# Reading a nanobody interface on a PIN family toxin

Our starting design is a 114-residue nanobody, modelled against a putative PIN family toxin component from an unclassified Bacteroidota bacterium. Every structure and binding effect here is a computed prediction, not a measurement.

Target, possibly one domain of the protein: MSVFRPRRFVLDTNVLISALLTPQGHSRQAFDKANRNGFLLHSEQTLAELEDVIHRERFDNYVTDAERARFLADVLAKSVFAAPSESVTACSDPDDDAFLELALAGEARFVVTGNLDDFPPSPWRGVSILAPAAFLEADLET

Starting nanobody: QVQLVESGGGLVQAGGSLRLSCAASGSLSIIAIMGWYRQAPGKQRELVAAITSQERTKYADSVKGRFTLSRDNAKNTVYLQMNSLKPEDTAVYYCNVDDRDDYWGQGTQVTVSS

The two are predicted to dock like this:
């Protein structure tokens, strides 16, 4: 039986936003599972995207500024920063390549995304790319 | 390759304190996770505490509030301050670094007598 040890996880921006907006949803449960079993990864680029998206006016009816600030602080407290050096061109939306670049730089074994169709087939270069519901069922010990 | 040197183990009475050190030779990346595991006779090795280069920590429930893990990035060294020690803390303590590969120290014995 293997020893439990903390792992590194990439959760894309939409998963993090969904975790904030829907406290009982699969994205929130995935956020909690990742944080119980290790640390989140961010780069300067993915953190900047999260900070931009979380403050967009379309969310004003769902979350207060105080809730946004608490969530951002919580994410930062649970994160390890990595500095991607390899450029990746694999996603339909080029902006999402940043999450794969981050996974390589941080040696994450998991990327969690609600938009699997945008990403290459899983596994990709040793990275499991999973929707939140599938991540909740995944065995993290391997 | 990374080599790990643990120090600071020994014999201590229950309620006492010890401070473990682990120095890593070589370069560690910014994503390296350093930490301590322990193994008591007849038991599986278990996580005690882990820390990132940005000083984010995780602790086993059995040690929360008693043990504090800190990290000196300039020296690639972690320190485990162990307070309020109990006989059930008796184990070999192993330093670990998770940085591309998984590196383990040789272990240092901690014995807590009642």

Numbering runs sequentially along each chain rather than by an antibody scheme. The nanobody's framework lies against the target's N-terminal loop, around Val3 to Pro6. Of its binding loops, CDR1 meets the strand bearing target Arg8, CDR2 covers target Phe39 and Val80, and CDR3 forms salt bridges with target Arg5, Arg8 and Glu107.

Each round mutates the nanobody and compares the result with the reference, the best design so far.

## Round 1: Position 98

Suppose we can only afford variants with better predicted binding. Does aspartate 98 to serine qualify?

Prediction: It doesn't; binding goes down.

In CDR3, Asp98 holds target Arg8 through a salt bridge and a backbone hydrogen bond. The serine variant has no reliable pose, but a neutral side chain cannot form that bridge, which probably explains the loss. We keep aspartate.

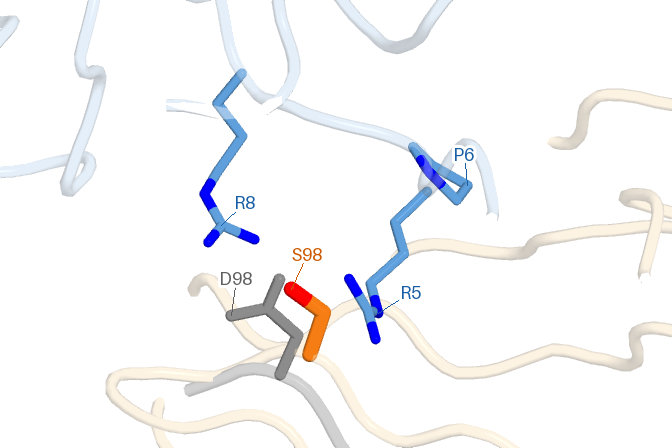
Aspartate 98 to serine near target Arg5, Pro6 and Arg8, with the old side chain gray, the new one orange and target residues blue. Only one of the repeated predictions is pictured each time, with dashes for its possible hydrogen bonds; the text counts only contacts that most of the models share.

## Round 2: Positions 50, 98 and 102

Can you tell me whether alanine 50 to tyrosine, aspartate 98 to threonine and aspartate 102 to glutamate improve the predicted affinity?

Prediction: No, affinity drops sharply.

Ala50 in CDR2 rests against target Pro6, while Asp102 in CDR3 pairs with target Arg5. The variant cannot be placed with confidence. Tyrosine may crowd the proline, and threonine removes the charge facing target Arg8, but we cannot separate these effects. The reference stands.

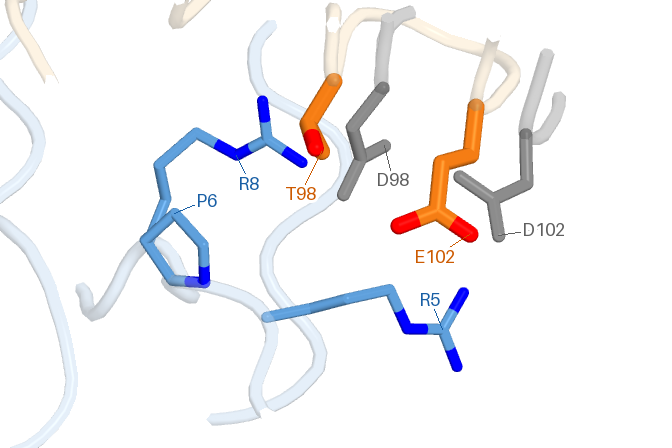
Aspartate 98 to threonine and aspartate 102 to glutamate, beside target Arg5, Pro6 and Arg8.

## Round 3: Positions 30, 54 and 100

Would a variant with isoleucine 30 to serine, glutamine 54 to glutamate and arginine 100 to lysine be preferred over the reference?

Prediction: Yes, it binds better.

In CDR1, Ser30 only grazes the target, as isoleucine did. In CDR2, position 54 trades contact with target Val80 for a hydrogen bond to the backbone of target Phe81. In CDR3, Lys100 still touches target Glu107 but lacks arginine's salt bridge, while Asp98 gains one with target Arg5. The new polar contacts may outweigh the losses, though no single mutation can take credit. All three carry forward.

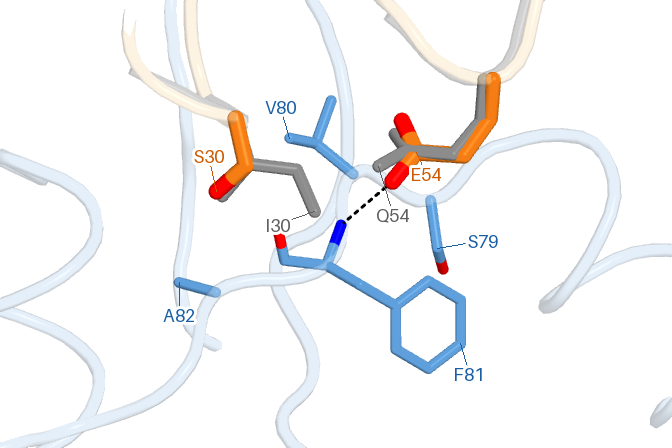
Glutamine 54 to glutamate and isoleucine 30 to serine, along target Ser79 to Ala82.

## Round 4: Position 32

Does alanine 32 to isoleucine make this a better binder in the model?

Prediction: No, a much worse one.

Ala32 in CDR1 only brushes target Arg8, and no dependable pose emerges with isoleucine. A bulky, branched side chain may distort the loop that positions nanobody Ile31 and Ile33 against that arginine. Alanine stays.

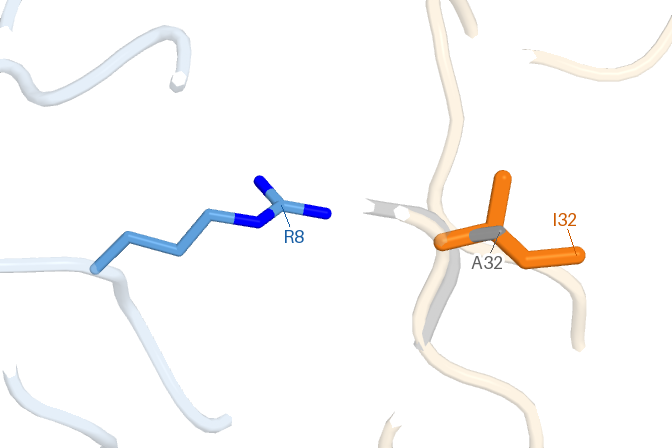
Alanine 32 to isoleucine, laid onto the reference pose beside target Arg8.

## Round 5: Position 96

If only predicted gains earn a place, does asparagine 96 to lysine qualify?

Prediction: It doesn't; binding falls steeply.

Asn96, at the base of CDR3, lies just within reach of target Arg5. The lysine variant's placement is uncertain, but a long, positive side chain beside an arginine is a plausible source of repulsion or crowding. We discard it.

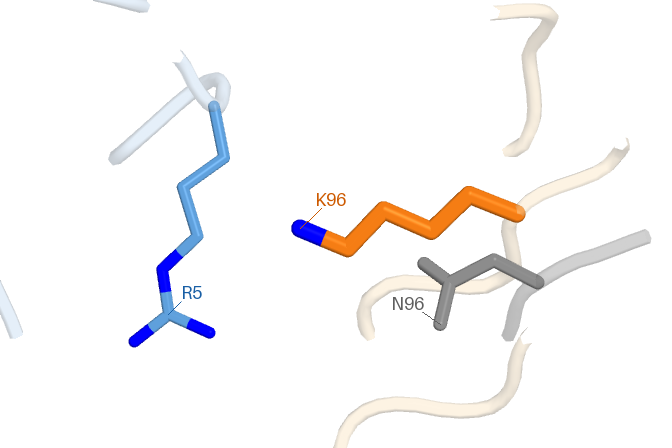
Asparagine 96 to lysine near target Arg5.

## Round 6: Positions 32, 56 and 102

Would you say that alanine 32 to serine, arginine 56 to lysine and aspartate 102 to asparagine improve the predicted affinity?

Prediction: Yes, affinity improves.

Ser32 keeps the light touch on target Arg8. In CDR2, Lys56 does what arginine did, lying against target Phe39 and Ala77 and hydrogen bonding to the backbone of target Leu76. Asn102 gives up the salt bridge with target Arg5 but stays in contact. Meanwhile, framework Arg45 and Trp104 settle against target Val3, so the benefit may come from better overall seating. The trio becomes part of the reference.

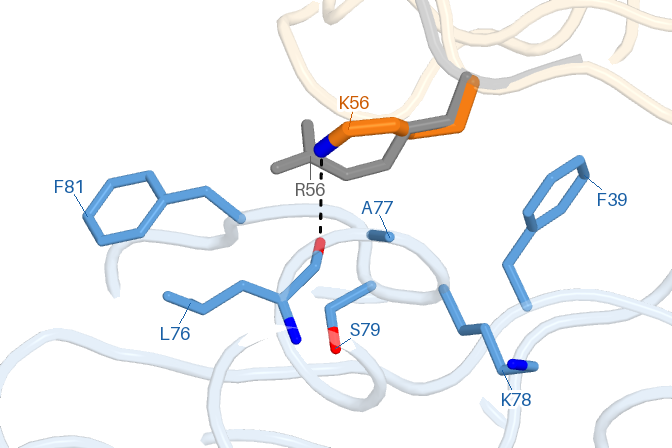
Arginine 56 to lysine, with target Phe39, Leu76, Ala77 and Ser79.

## Round 7: Position 55

For engaging the target, would the glutamate 55 to glycine variant be preferred?

Prediction: No, the reference binds far better.

Neither residue makes a lasting target contact from this CDR2 position, yet Asp98 loses its backbone hydrogen bond to target Arg8. Local contacts don't explain the result; glycine may loosen the loop and shift the whole nanobody. Glutamate remains.

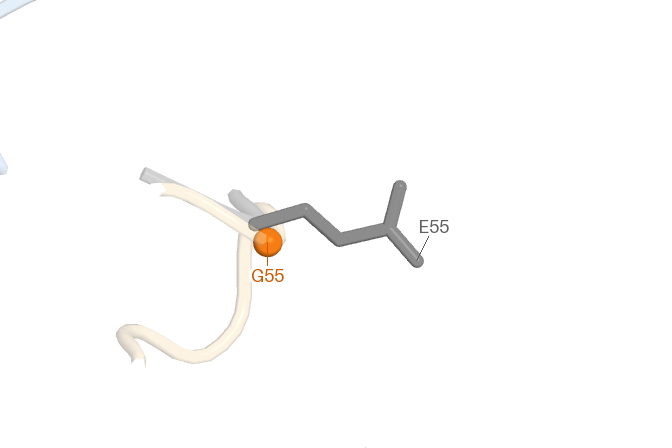
Glutamate 55 to glycine, with no target residue close enough to be drawn.

## Round 8: Positions 30, 32 and 52

Do serine 30 to isoleucine, serine 32 to alanine and threonine 52 to valine make a better predicted binder?

Prediction: No, a far worse one.

The first two restore starting residues at the interface's edge. The third replaces a hydroxyl with a methyl group where CDR2 meets target Phe39 and Val80. All three add hydrophobicity, but without a trustworthy pose we cannot say which hurts. None is kept.

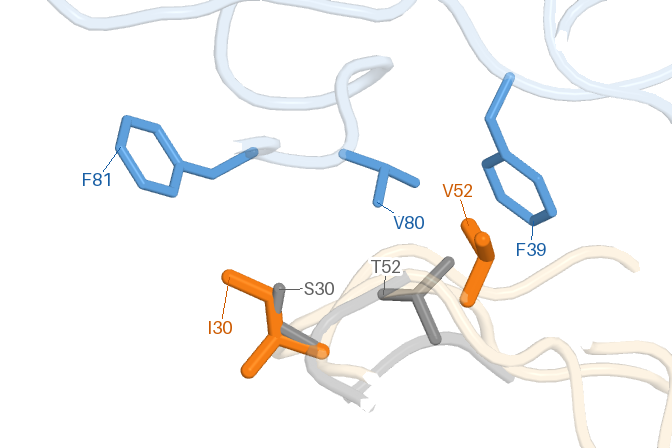
Serine 30 to isoleucine and threonine 52 to valine, laid onto the reference pose near target Phe39, Val80 and Phe81.

## Round 9: Position 54

Our budget covers only predicted improvements. Does glutamate 54 to proline qualify?

Prediction: It doesn't; binding goes down a long way.

Glu54 hydrogen bonds to the backbone of target Phe81, whereas proline makes no consistent contact. Nearby Lys56 also loses its bond to target Leu76. Proline lacks a polar side chain and restricts the backbone, so it probably both removes an anchor and reshapes CDR2. We keep glutamate.

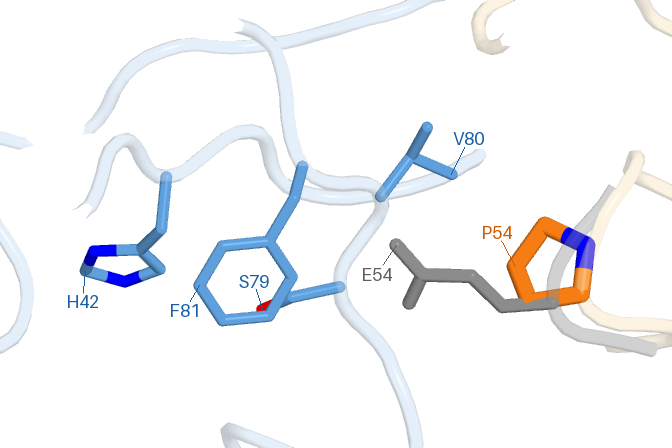
Glutamate 54 to proline, near target Ser79, Val80 and Phe81.

## Round 10: Position 33

Can you tell me whether isoleucine 33 to methionine improves the predicted affinity?

Prediction: No, affinity drops.

Ile33 in CDR1 sits against target Arg8 and Phe39. Methionine keeps both and also reaches target Pro6 and Arg7, while Lys100 gains a backbone hydrogen bond to target Glu107. However, Asp98 loses its backbone bond to target Arg8. That bond may matter more than the extra reach, and isoleucine stays.

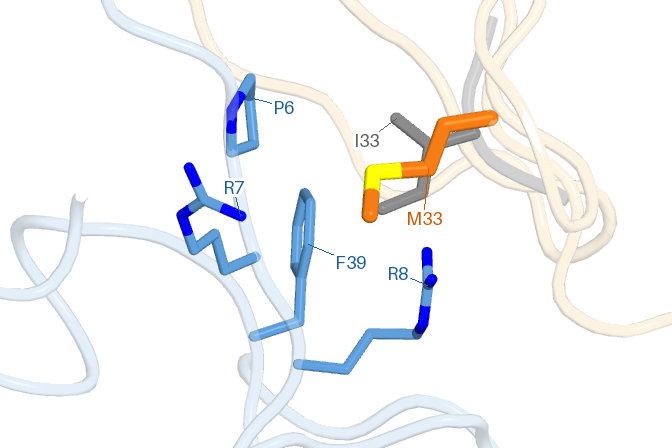
Isoleucine 33 to methionine, among target Pro6, Arg7, Arg8 and Phe39.

## Round 11: Positions 98, 99 and 102

Would a variant with aspartate 98 to histidine, aspartate 99 to proline and asparagine 102 to aspartate be preferred over the reference?

Prediction: No, the reference binds much better.

Asp98 now bridges target Arg5 and Arg8, Asp99 has no stable contact, and Asn102 leans on target Arg5. The variant yields no convincing pose. Losing the acid at 98 is a likely cause, though proline could also bend CDR3, and restoring Asp102 does not rescue the set. The reference is unchanged.

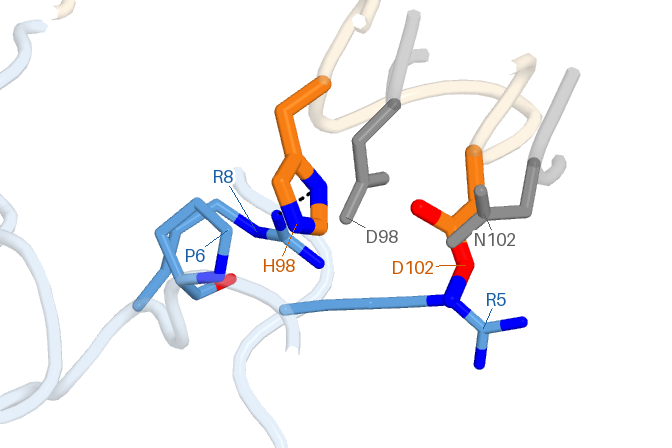
Aspartate 98 to histidine and asparagine 102 to aspartate, beside target Arg5, Pro6 and Arg8.

## Round 12: Position 31

Does isoleucine 31 to valine make this a better binder in the model?

Prediction: Yes, it does.

Valine preserves the backbone hydrogen bond to target Arg8 and the packing against target Arg8, Ala82 and Gly106. It exchanges contact with target Glu107 for target Val80, which nanobody Glu54 now touches too. Being one carbon smaller, it may let the loops settle closer to this strand. Val31 joins the reference.

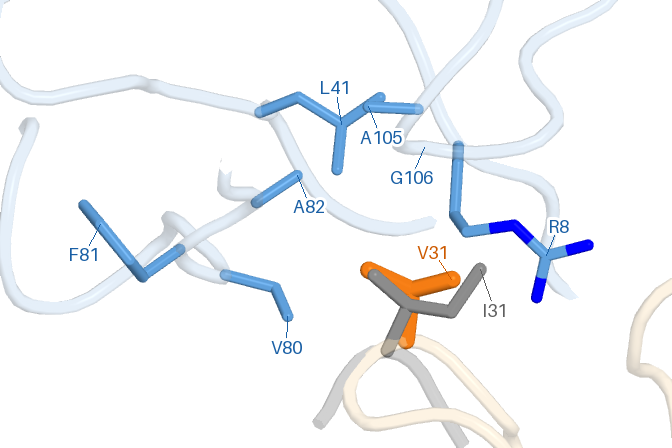
Isoleucine 31 to valine, with target Arg8, Val80, Ala82 and Gly106.

## Round 13: Positions 33, 50 and 58

If we pay only for stronger predicted binding, do isoleucine 33 to glutamate, alanine 50 to valine and lysine 58 to tyrosine qualify?

Prediction: They don't; binding falls sharply.

Lys58 in CDR2 lies along target Phe39 and hydrogen bonds to the backbones of target Asn35 and Gly38. The variant's pose is unresolved. Tyrosine may fail to replace those bonds, glutamate would put a charge against target Phe39, and valine may crowd target Pro6. We reject the set.

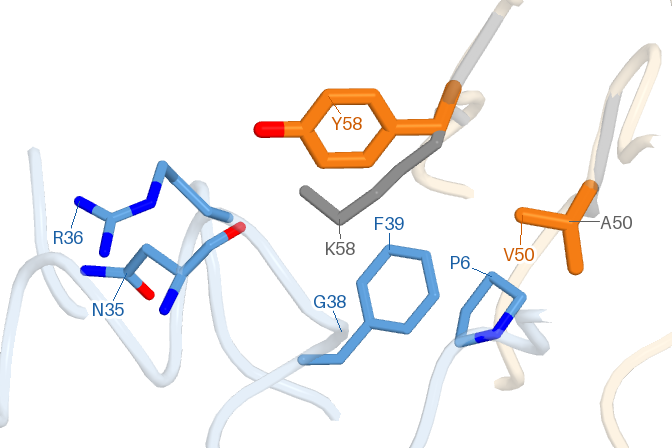
Lysine 58 to tyrosine and alanine 50 to valine, laid onto the reference pose near target Pro6, Asn35, Gly38 and Phe39.

## Round 14: Positions 32, 50 and 96

Would you say that serine 32 to glutamate, alanine 50 to methionine and asparagine 96 to glutamine improve the predicted affinity?

Prediction: No, affinity drops steeply.

The original side chains lie beside target Arg8, Pro6 and Arg5, respectively, and each replacement is longer. No reliable pose results. Crowding is a reasonable inference, even though glutamate could in principle pair with arginine. The smaller residues stay.

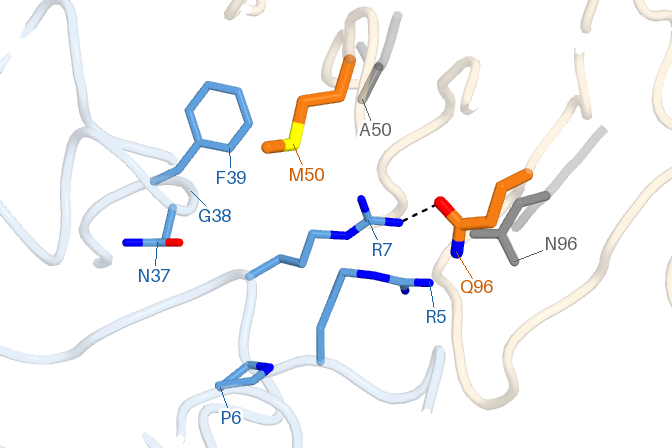
Alanine 50 to methionine and asparagine 96 to glutamine, near target Arg5, Pro6 and Phe39.

## Round 15: Positions 52, 54 and 100

Would a variant with threonine 52 to arginine, glutamate 54 to aspartate and lysine 100 to serine be preferred?

Prediction: No, the reference binds far better.

With no secure placement, we can only reason from the reference. Arginine may be too large for threonine's place between target Phe39 and Val80. Aspartate may fall short of the target Phe81 backbone, and serine of target Glu107. None carries forward.

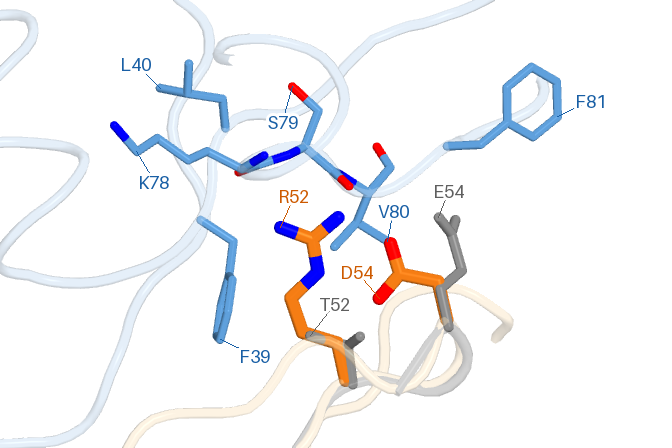
Threonine 52 to arginine and glutamate 54 to aspartate, laid onto the reference pose near target Phe39, Val80 and Phe81.

## Round 16: Positions 58, 98 and 102

Do lysine 58 to glutamine, aspartate 98 to serine and asparagine 102 to lysine make a better predicted binder?

Prediction: No, a much worse one.

The model cannot dock this variant confidently. Ser98 was already unfavorable alone. Lysine also brings positive charge where Asn102 now hydrogen bonds to target Arg5, and Gln58 may not reach the backbones of target Asn35 and Gly38. The reference holds.

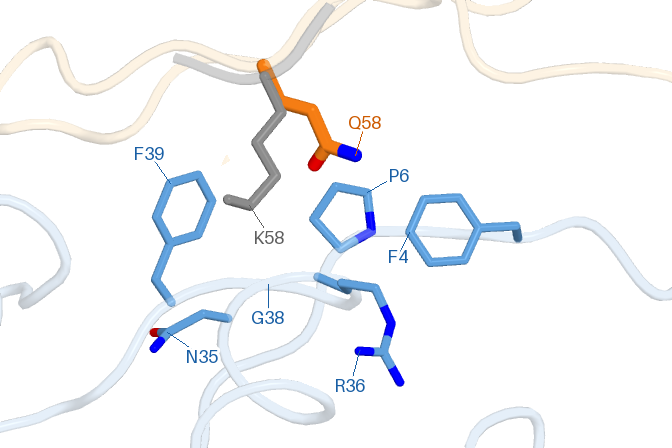
Lysine 58 to glutamine, laid onto the reference pose near target Asn35, Gly38 and Phe39.

## Round 17: Position 30

With room only for predicted gains, does serine 30 to leucine qualify?

Prediction: It doesn't; binding goes down substantially.

Serine skims target Val80 and Phe81, leucine skims only Val80, and nanobody Lys100 loses contact with target Glu107. These small changes hardly explain so large a drop, though extra bulk may disturb CDR1. Serine stays.

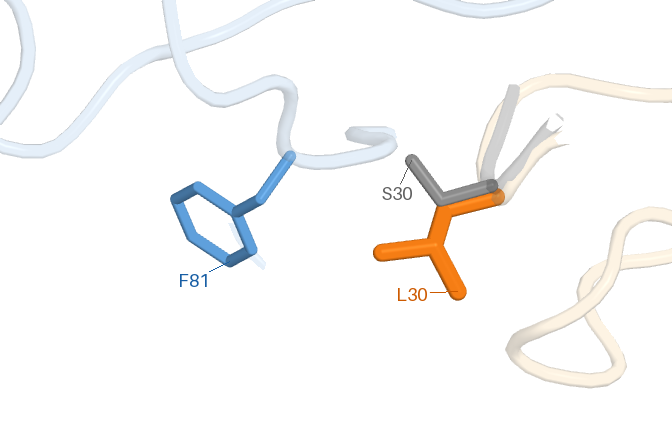
Serine 30 to leucine beside target Phe81.

## What this target wants

The best design comes from round 12. It carries Ser30, Val31, Ser32, Glu54, Lys56, Lys100 and Asn102, and is predicted to bind far better than the start, with a confidently modelled interface.

Final nanobody: QVQLVESGGGLVQAGGSLRLSCAASGSLSSVSIMGWYRQAPGKQRELVAAITSEEKTKYADSVKGRFTLSRDNAKNTVYLQMNSLKPEDTAVYYCNVDDKDNYWGQGTQVTVSS

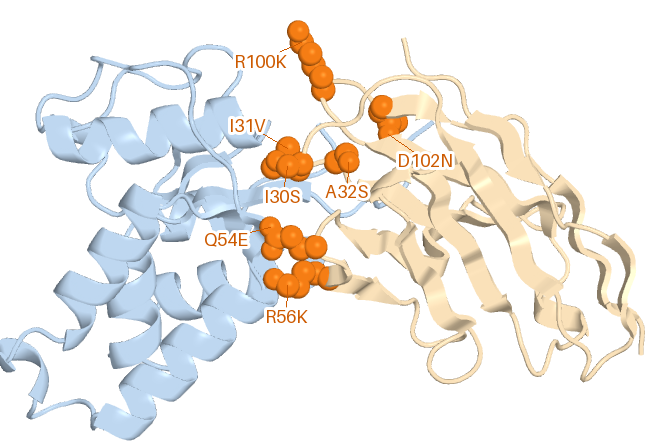
The final complex, with the target pale blue, the nanobody pale orange and side chains that differ from the start as orange spheres.

The predictions favor a firm hold on target Arg5 and Arg8. Nanobody Asp98 supplies an acid for both, Asn102 hydrogen bonds to Arg5, and the backbones of Val31, Asp98 and Asp99 bond to Arg8.

They also favor compact side chains on the target's nonpolar surfaces: Val31 by target Val80 and Ala82, Ile33 and Thr52 by target Phe39, and Ala50 on target Pro6. Framework Tyr37, Arg45, Leu47 and Trp104 cover the target's N-terminal loop. Around the rim, the long polar side chains of Glu54, Lys56 and Lys58 suit exposed target backbone, although the support for several of these choices comes only from combined mutations.

On this evidence, avoid removing the acid at nanobody position 98, adding lysine at 96, placing bulky hydrophobic residues at 30 or 32, or introducing proline at 54 or glycine at 55. In these models, a close fit that preserves the hold on target Arg8 appears to count for more than extra contacts.